# Fitting a helical minibinder to the prophage protein gp36

The chosen site on the Mu-like prophage protein gp36, from Cardiobacteriaceae, posed a problem of mixed chemistry. Its largely helical surface placed leucines and a tyrosine beside several arginines, so a binder had to cover nonpolar groups while accommodating positive charge.

Target sequence: MNYCTARDLIAHANRASLITQLAGNDYGALPAPAATLDYFETGNAAPGYEDTLAALKARTEQAITLASGDIDGYLALLPGLQLPPQTLHAACMDMALFRLCERLEEESVIKQLNDSRHAYFNRLITGRAAVKNNPGYGSAQTTAPAAVFTDEQLRGY

Starting binder, 65 residues: SRKELFKEVRKAVKKYPDPQLRYLLFAEEVLDRTGDIELGMELFEKADQKEWTDEDYEKEIEKYA

The predicted pose of the binder on its target:
Amino acid sequence: MNYCTARDLIAHANRASLITQLAGNDYGALPAPAATLDYFETGNAAPGYEDTLAALKARTEQAITLASGDIDGYLALLPGLQLPPQTLHAACMDMALFRLCERLEEESVIKQLNDSRHAYFNRLITGRAAVKNNPGYGSAQTTAPAAVFTDEQLRGY
Amino acid sequence: SRKELFKEVRKAVKKYPDPQLRYLLFAEEVLDRTGDIELGMELFEKADQKEWTDEDYEKEIEKYA
């Protein structure tokens, strides 16, 4: 099951001003962002950009499929928990956008949003496992430091 | 105390200029430190309702002052 559409993802990329960065090494140049969005909206390819836009659409659909597969994997570990559809859609958009962007710096907002989505699911899974093992409170008030400052990386190495 | 936790996390995420990322990181750390699944899901759902401005962040985060 796909949790977002290619149309929504390319609009998401446009709001992040990333359209021009989506021309990967294996593709020719993309047309201006408005013409790229129009292709995803209408199917009309700007003259001379037909192959490049078709390749971008295929990459976009693959990124969505892979991100949706990751979400499905997480949901399989969360049986009976009904997550809001808008959260699944937003997670898919962030995770697919990260997959679509080929050359991100370690500190990019796109990478951090992706990592936050993965952390969300993992923390739900971990939280439910702790409750099952300790059918009261999930922790014994341990003061083990959780990294309050997570800007460098997720907890632990 | 949960109120002290909110203050600490709120202060820690102020360095992130993007308000959407800032609130998601607040939500993530609250979920991590409390283990409160219902609260975590509510915070993430709120973050996902729209694209946030700095004003949206300031209004929402005051609930956790």

All structures, and all the gains, losses and neutral effects described here, were computational estimates rather than measurements. Each design was made from the best one so far, called the reference, and compared with it. Substitutions always refer to the binder.

## Design 1: F44I

Binder Phe44, in helix 3, rested against target Tyr120. The thing to know about F44I is that it was predicted to weaken the interaction. No reliable pose emerged, and the starting design remained the reference. A branched aliphatic group may have been a poor replacement for a flat ring beside the tyrosine.

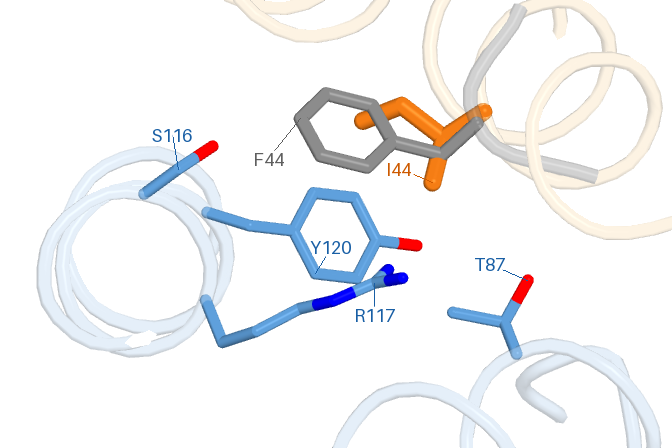
F44I near target Ser116, Arg117 and Tyr120, with the old side chain gray, the new one orange and target residues blue. Throughout, dashed lines are the polar contacts of just the one model drawn; the text follows the consensus of the predictions, so the two can differ.

## Design 2: D18N

Binder Asp18, in a loop, only grazed target Val109. Our calculations indicated that D18N strongly favored complex formation, and it was carried forward. The asparagine touched Val109 just as lightly, so contacts did not explain the gain. Removing a charge near a nonpolar group may have helped.

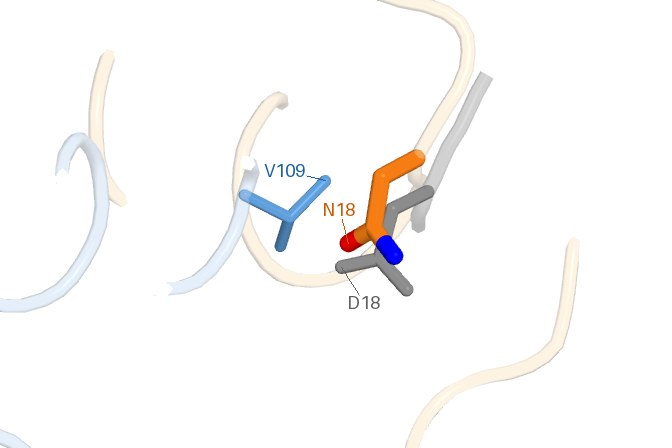
D18N beside target Val109.

## Design 3: I37D and G40Q

In helix 3, binder Ile37 lay against target Leu81, Leu124, Gly127 and Arg128, while Gly40 brushed Tyr120. The model suggested that I37D with G40Q left affinity far lower than before. The pair gave no dependable pose and was dropped. A carboxylate among leucines was plausibly costly, although glutamine could also have crowded the space left by glycine.

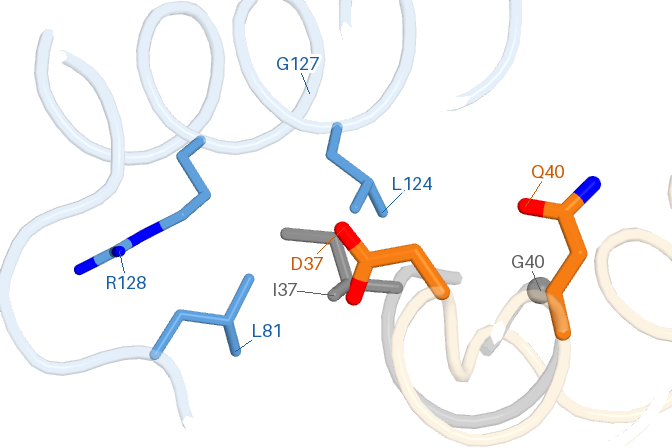
I37D and G40Q laid onto the earlier pose, with target Leu81, Leu124, Gly127 and Arg128.

## Design 4: L24V and L31I

In helix 2, binder Leu24 contacted target Arg117, and Leu31 contacted Arg123 and Leu124. L24V with L31I, compared with the reference, was predicted to reduce affinity sharply. The binder could not be placed with confidence, and both leucines stayed. Valine and isoleucine branch next to the backbone and favor helices less than leucine does, so either might have been responsible.

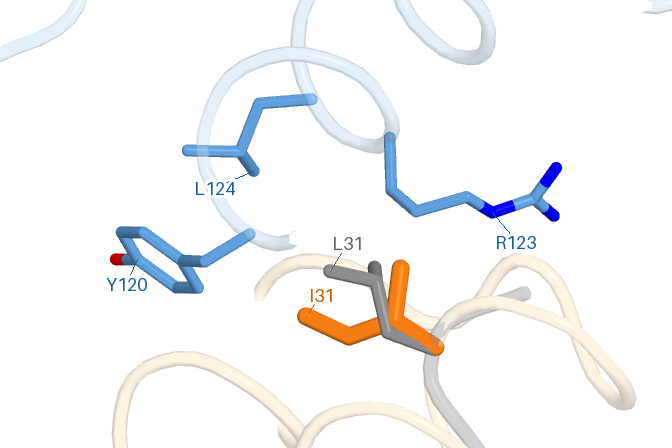
L31I near target Tyr120, Arg123 and Leu124.

## Design 5: M41E and F44P

Binder Met41, in helix 3, touched target Leu81 and Leu124, and Phe44 met Tyr120. When binding was modelled for M41E with F44P, the result was a large loss relative to the reference. The complex was poorly defined, and neither substitution was kept. Glutamate brought charge to a nonpolar patch and proline tends to break helices, giving two possible causes.

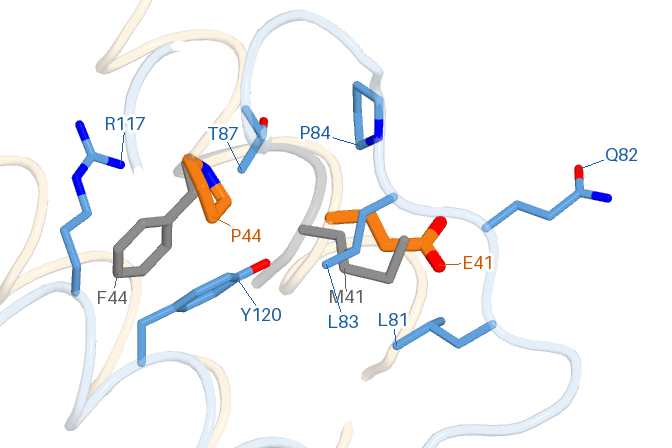
M41E and F44P near target Leu81, Leu83, Pro84 and Tyr120.

## Design 6: L31Y, M41Y and D48Y

Binder Leu31 and Met41 shared target Leu124. Binder Asp48, in helix 3, touched target Ala90, made a backbone hydrogen bond with Gln86 and formed a salt bridge with Arg117. Together, L31Y, M41Y and D48Y were predicted to weaken the interaction greatly. They yielded no trustworthy pose and were discarded. Bulky rings may have overfilled the interface, and the charge partner for Arg117 was gone.

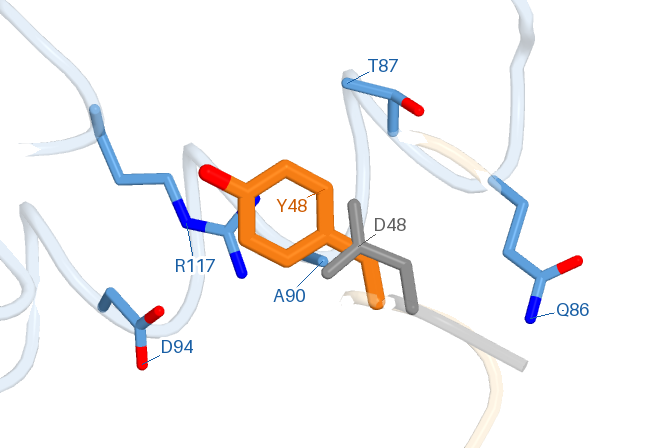
D48Y laid onto the earlier pose, with target Gln86, Thr87, Ala90 and Arg117.

## Design 7: E28R and F44Y

Binder Glu28, in helix 2, hydrogen-bonded to target Ser116, touched Ala119 and formed a salt bridge with Arg123. Binder Phe44 still lay on target Tyr120. Our calculations indicated that E28R with F44Y strongly disfavored complex formation, so the reference stood.

In a shifted pose, binder Tyr44 kept the ring contact and hydrogen-bonded to target Ser116, but binder Arg28 retained only Ala119. Repulsion from target Arg123 may have outweighed the new bonds.

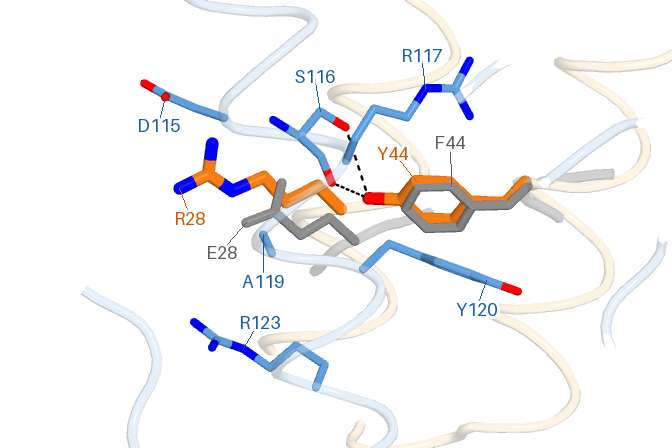
E28R and F44Y near target Ser116, Ala119, Tyr120 and Arg123.

## Design 8: F44H and E45A

Binder Phe44 and Glu45, neighbors in helix 3, contacted target Tyr120 and Pro84, respectively. The model suggested that F44H with E45A left affinity higher than before, and this design became the reference.

Both contacts survived a shift in pose, and binder Ala45 added a backbone hydrogen bond with target Gln86. Binder Asp48 gained packing against target Gln86 and Thr87. Binder Glu28 traded target Ser116 and Ala119 for Tyr120, while binder Met41 lost Leu124. Smaller side chains perhaps let helix 3 settle differently, but neither substitution could be credited alone.

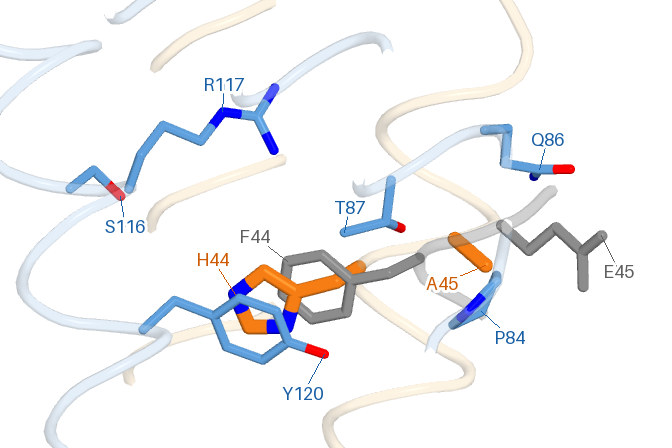
F44H and E45A near target Pro84, Gln86, Thr87 and Tyr120.

## Design 9: M41I

Binder Met41 now lay against target Leu81 and Leu83. M41I, compared with the reference, was predicted to enhance affinity, and it was retained. As the pose adjusted, the isoleucine contacted target Leu83, Pro84 and Leu124, and binder Glu28 regained Ala119. A compact, less flexible side chain probably suited this nonpolar patch.

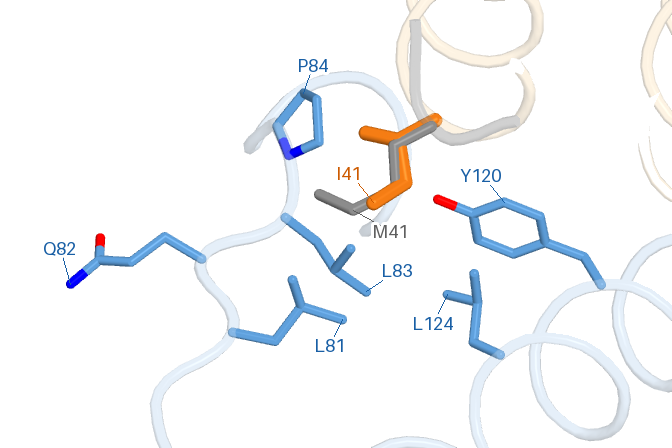
M41I among target Leu81, Leu83, Pro84 and Leu124.

## Design 10: E28L

Binder Glu28 touched target Ala119 and Tyr120 and paired with Arg123. The computed result for binding with E28L was a large loss relative to the reference. No reliable pose was found, and the glutamate stayed. Losing the salt bridge may have mattered in this particular sequence background.

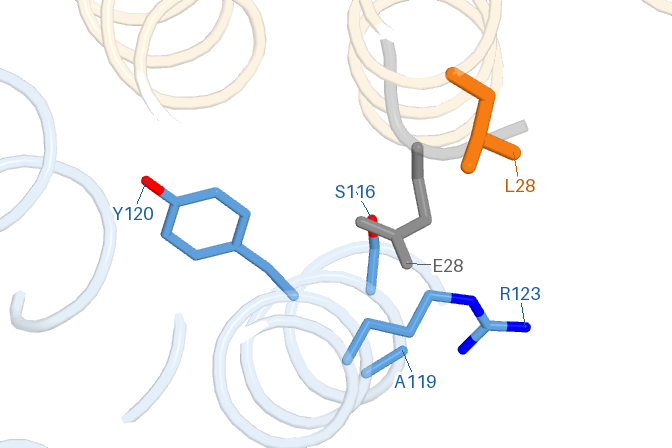
E28L laid onto the earlier pose, with target Ala119, Tyr120 and Arg123.

## Design 11: E4N, L31V and I41L

Binder Glu4, in helix 1, had no persistent target contact. Binder Leu31 met target Tyr120 and Arg123, and binder Ile41 met Leu83, Pro84 and Leu124. The combination of E4N, L31V and I41L was predicted to weaken the interaction severely. It produced no convincing complex and was set aside. Shortening one packing residue and reshaping another may have spoiled the fit, although a contribution from E4N could not be excluded.

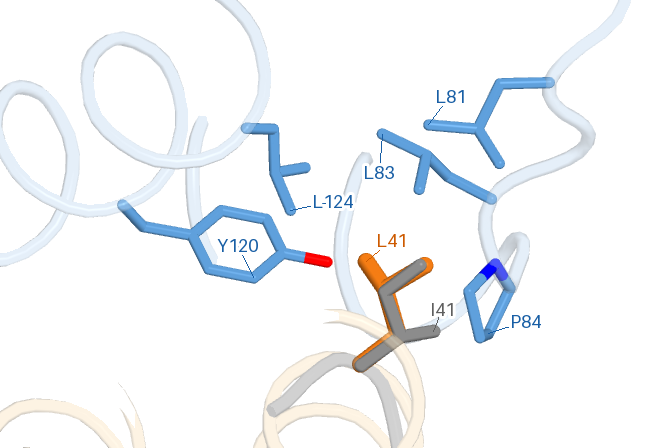
I41L laid onto the earlier pose, with target Leu81, Leu83, Pro84 and Leu124.

## Design 12: E28L and D32N

Binder Glu28 and Asp32, a turn apart in helix 2, both formed salt bridges with target Arg123. Our calculations indicated that E28L with D32N strongly disfavored complex formation. The pose was again uncertain, and the reference was unchanged. Arg123 had lost both acidic partners, a possible cost in this background.

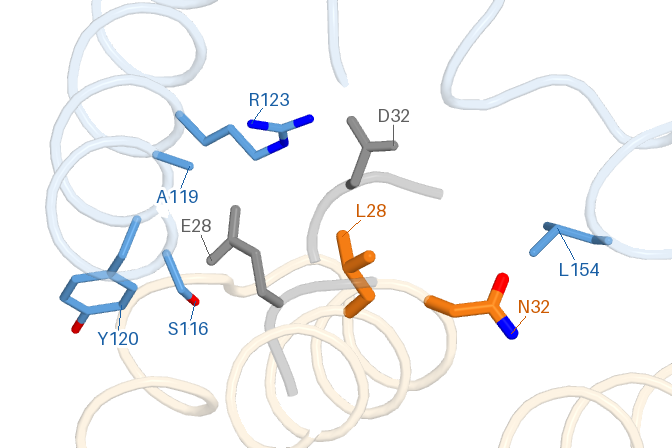
E28L and D32N laid onto the earlier pose, with target Ala119, Tyr120 and Arg123.

## Design 13: N18A, I41Y and E51D

Binder Asn18 now had no lasting contact, Ile41 occupied the patch around target Leu83, and the binder's loop residue Glu51 formed a salt bridge with target Arg15. The model suggested that N18A, I41Y and E51D together left affinity much lower. No dependable pose remained, and none was kept. Tyrosine may have been too large, or aspartate too short.

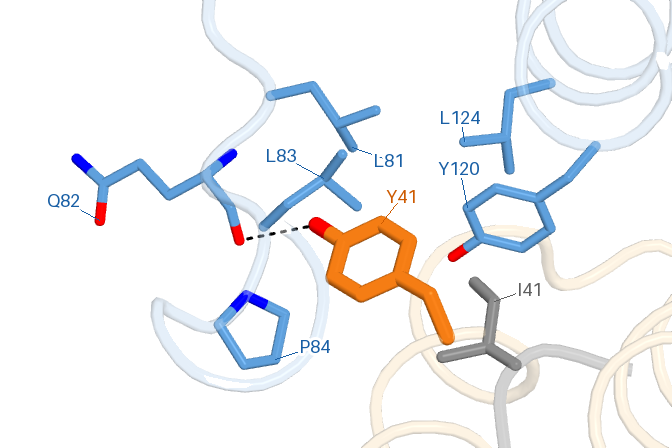
I41Y near target Leu81, Leu83, Pro84 and Leu124.

## Design 14: Y16F

Binder Tyr16, in a loop, made only glancing contact with target Gln112. Y16F was predicted to leave affinity about equal to that of the reference, and it was not adopted. The pose moved, but phenylalanine kept the same faint contact, suggesting that the hydroxyl contributed little.

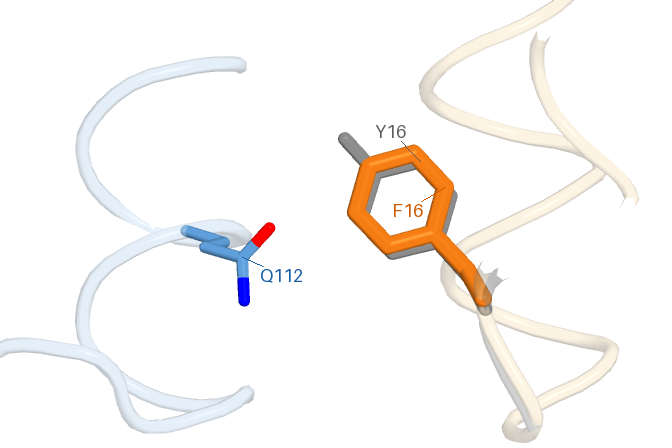
Y16F beside target Gln112.

## Design 15: Y16Q, E28L and D32N

Binder Tyr16 skimmed target Gln112, while binder Glu28 and Asp32 paired with Arg123. When binding was modelled for Y16Q, E28L and D32N, the result was a gain over the reference, and all three were carried forward.

The pose shifted. Binder Leu28 lay on target Ala119 and Tyr120, binder Asn32 touched Arg123 and made a backbone hydrogen bond with it, and binder Gln16 grazed Val109 and Gln112. Only Y16Q separated this design from Design 12, so it made the difference in this combination, though its slight contacts did not explain why. The salt bridges to Arg123 were evidently dispensable here.

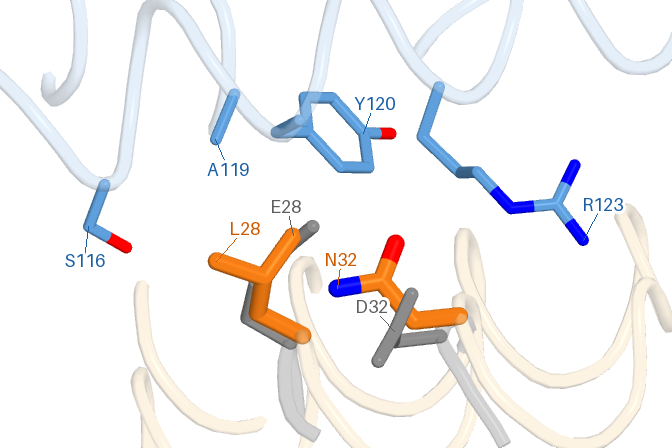
E28L and D32N near target Ala119, Tyr120 and Arg123.

## Design 16: Q16P and D48T

Binder Gln16 sat lightly by target Val109 and Gln112. Binder Asp48 contacted target Gln86 and Ala90, hydrogen-bonded to Thr87 and paired with Arg117. Q16P with D48T was predicted to weaken the interaction greatly. The binder had no well-defined placement, and both were dropped. Threonine could not replace the salt bridge, and proline may have distorted the loop.

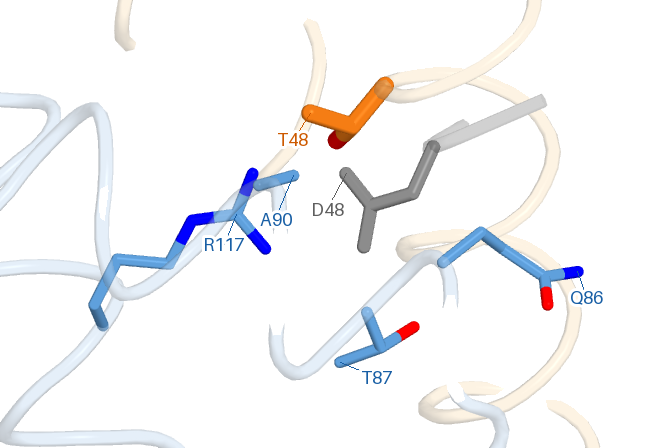
D48T laid onto the earlier pose, with target Gln86, Thr87, Ala90 and Arg117.

## Design 17: E51Y

Binder Glu51 lay along target Arg15 and formed a salt bridge with it. Our calculations indicated that E51Y strongly disfavored complex formation. No reliable pose emerged, and glutamate was retained. Tyrosine can stack against arginine, but it apparently could not replace this charge pair.

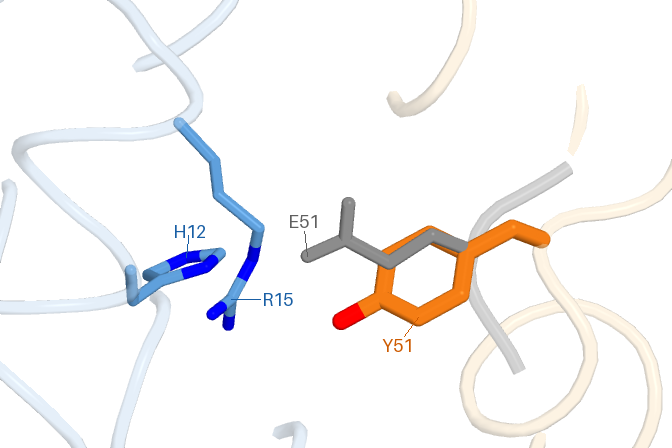
E51Y laid onto the earlier pose, with target His12 and Arg15.

## Design 18: E51D

The same binder glutamate, paired with target Arg15, was shortened by one methylene. The model suggested that E51D left affinity far lower than before. The pose was uncertain, and the reference stood. Since the charge was preserved, reach or geometry probably mattered too. This substitution alone might also have accounted for the result of Design 13.

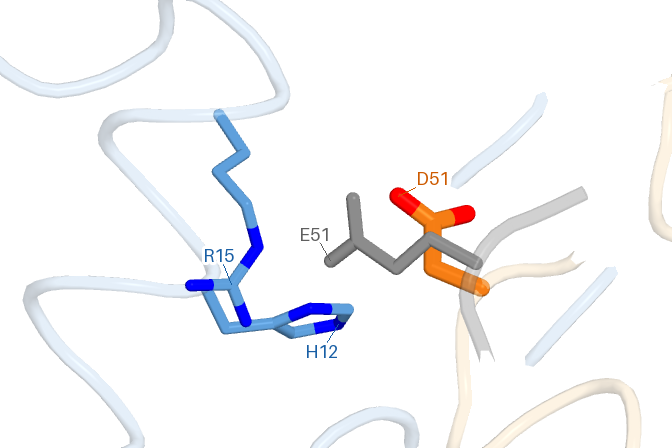
E51D laid onto the earlier pose, with target His12 and Arg15.

## Design 19: A45F

Binder Ala45 rested on target Pro84. A45F, compared with the reference, was predicted to reduce affinity sharply. It gave no credible pose and was discarded. This position had accommodated flexible glutamate and small alanine, but probably lacked room for a rigid ring.

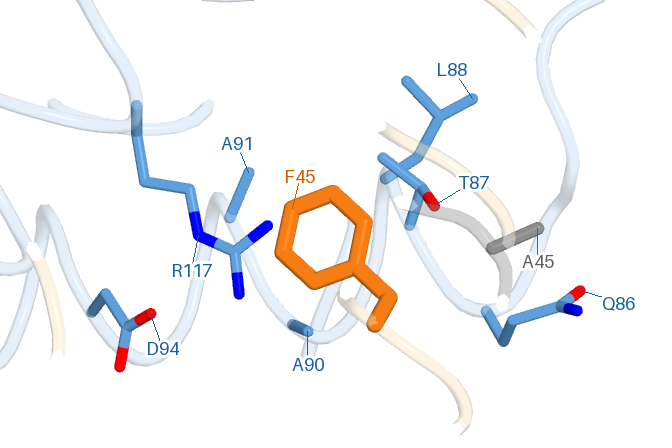
A45F laid onto the earlier pose, with target Gln86, Thr87, Ala90 and Arg117.

## What the target favored

Design 15 was the best overall, carrying Y16Q, D18N, E28L, D32N, M41I, F44H and E45A. Its interface was modelled with confidence, and it was predicted to bind far better than the starting design.

Final binder: SRKELFKEVRKAVKKQPNPQLRYLLFALEVLNRTGDIELGIELHAKADQKEWTDEDYEKEIEKYA

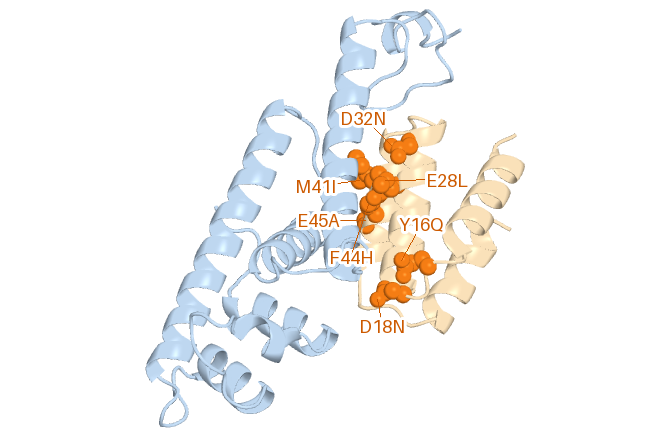
The final complex, with the target pale blue, the binder pale orange and side chains that differ from the start as orange spheres.

The predictions favored a closely fitted, largely nonpolar interface on binder helices 2 and 3. Leucines at 21, 24, 28 and 31 covered the target from Val109 to Arg123, although position 21 was never varied. Binder Ile37 and Ile41 covered the patch around target Leu124, with isoleucine preferred to methionine at 41. The best design also had a ring, histidine, at 44 against target Tyr120 and a small residue at 45 against Pro84.

Charge was favored selectively. Binder Glu51 appeared to need both its charge and its length to pair with target Arg15. Binder Asp48 paired with Arg117, though it was only ever replaced alongside other substitutions. Neutral asparagine was preferred to aspartate at 18, and neutral residues at 28 and 32 were favored only together with Gln16.

The predictions argued against isoleucine at 44, phenylalanine at 45, and tyrosine or aspartate at 51. On the weaker evidence of combined substitutions, they also discouraged acids at 37 and 41, arginine at 28, proline at 16 or 44, tyrosine at 31, 41 or 48, and branching next to the backbone at 24 and 31.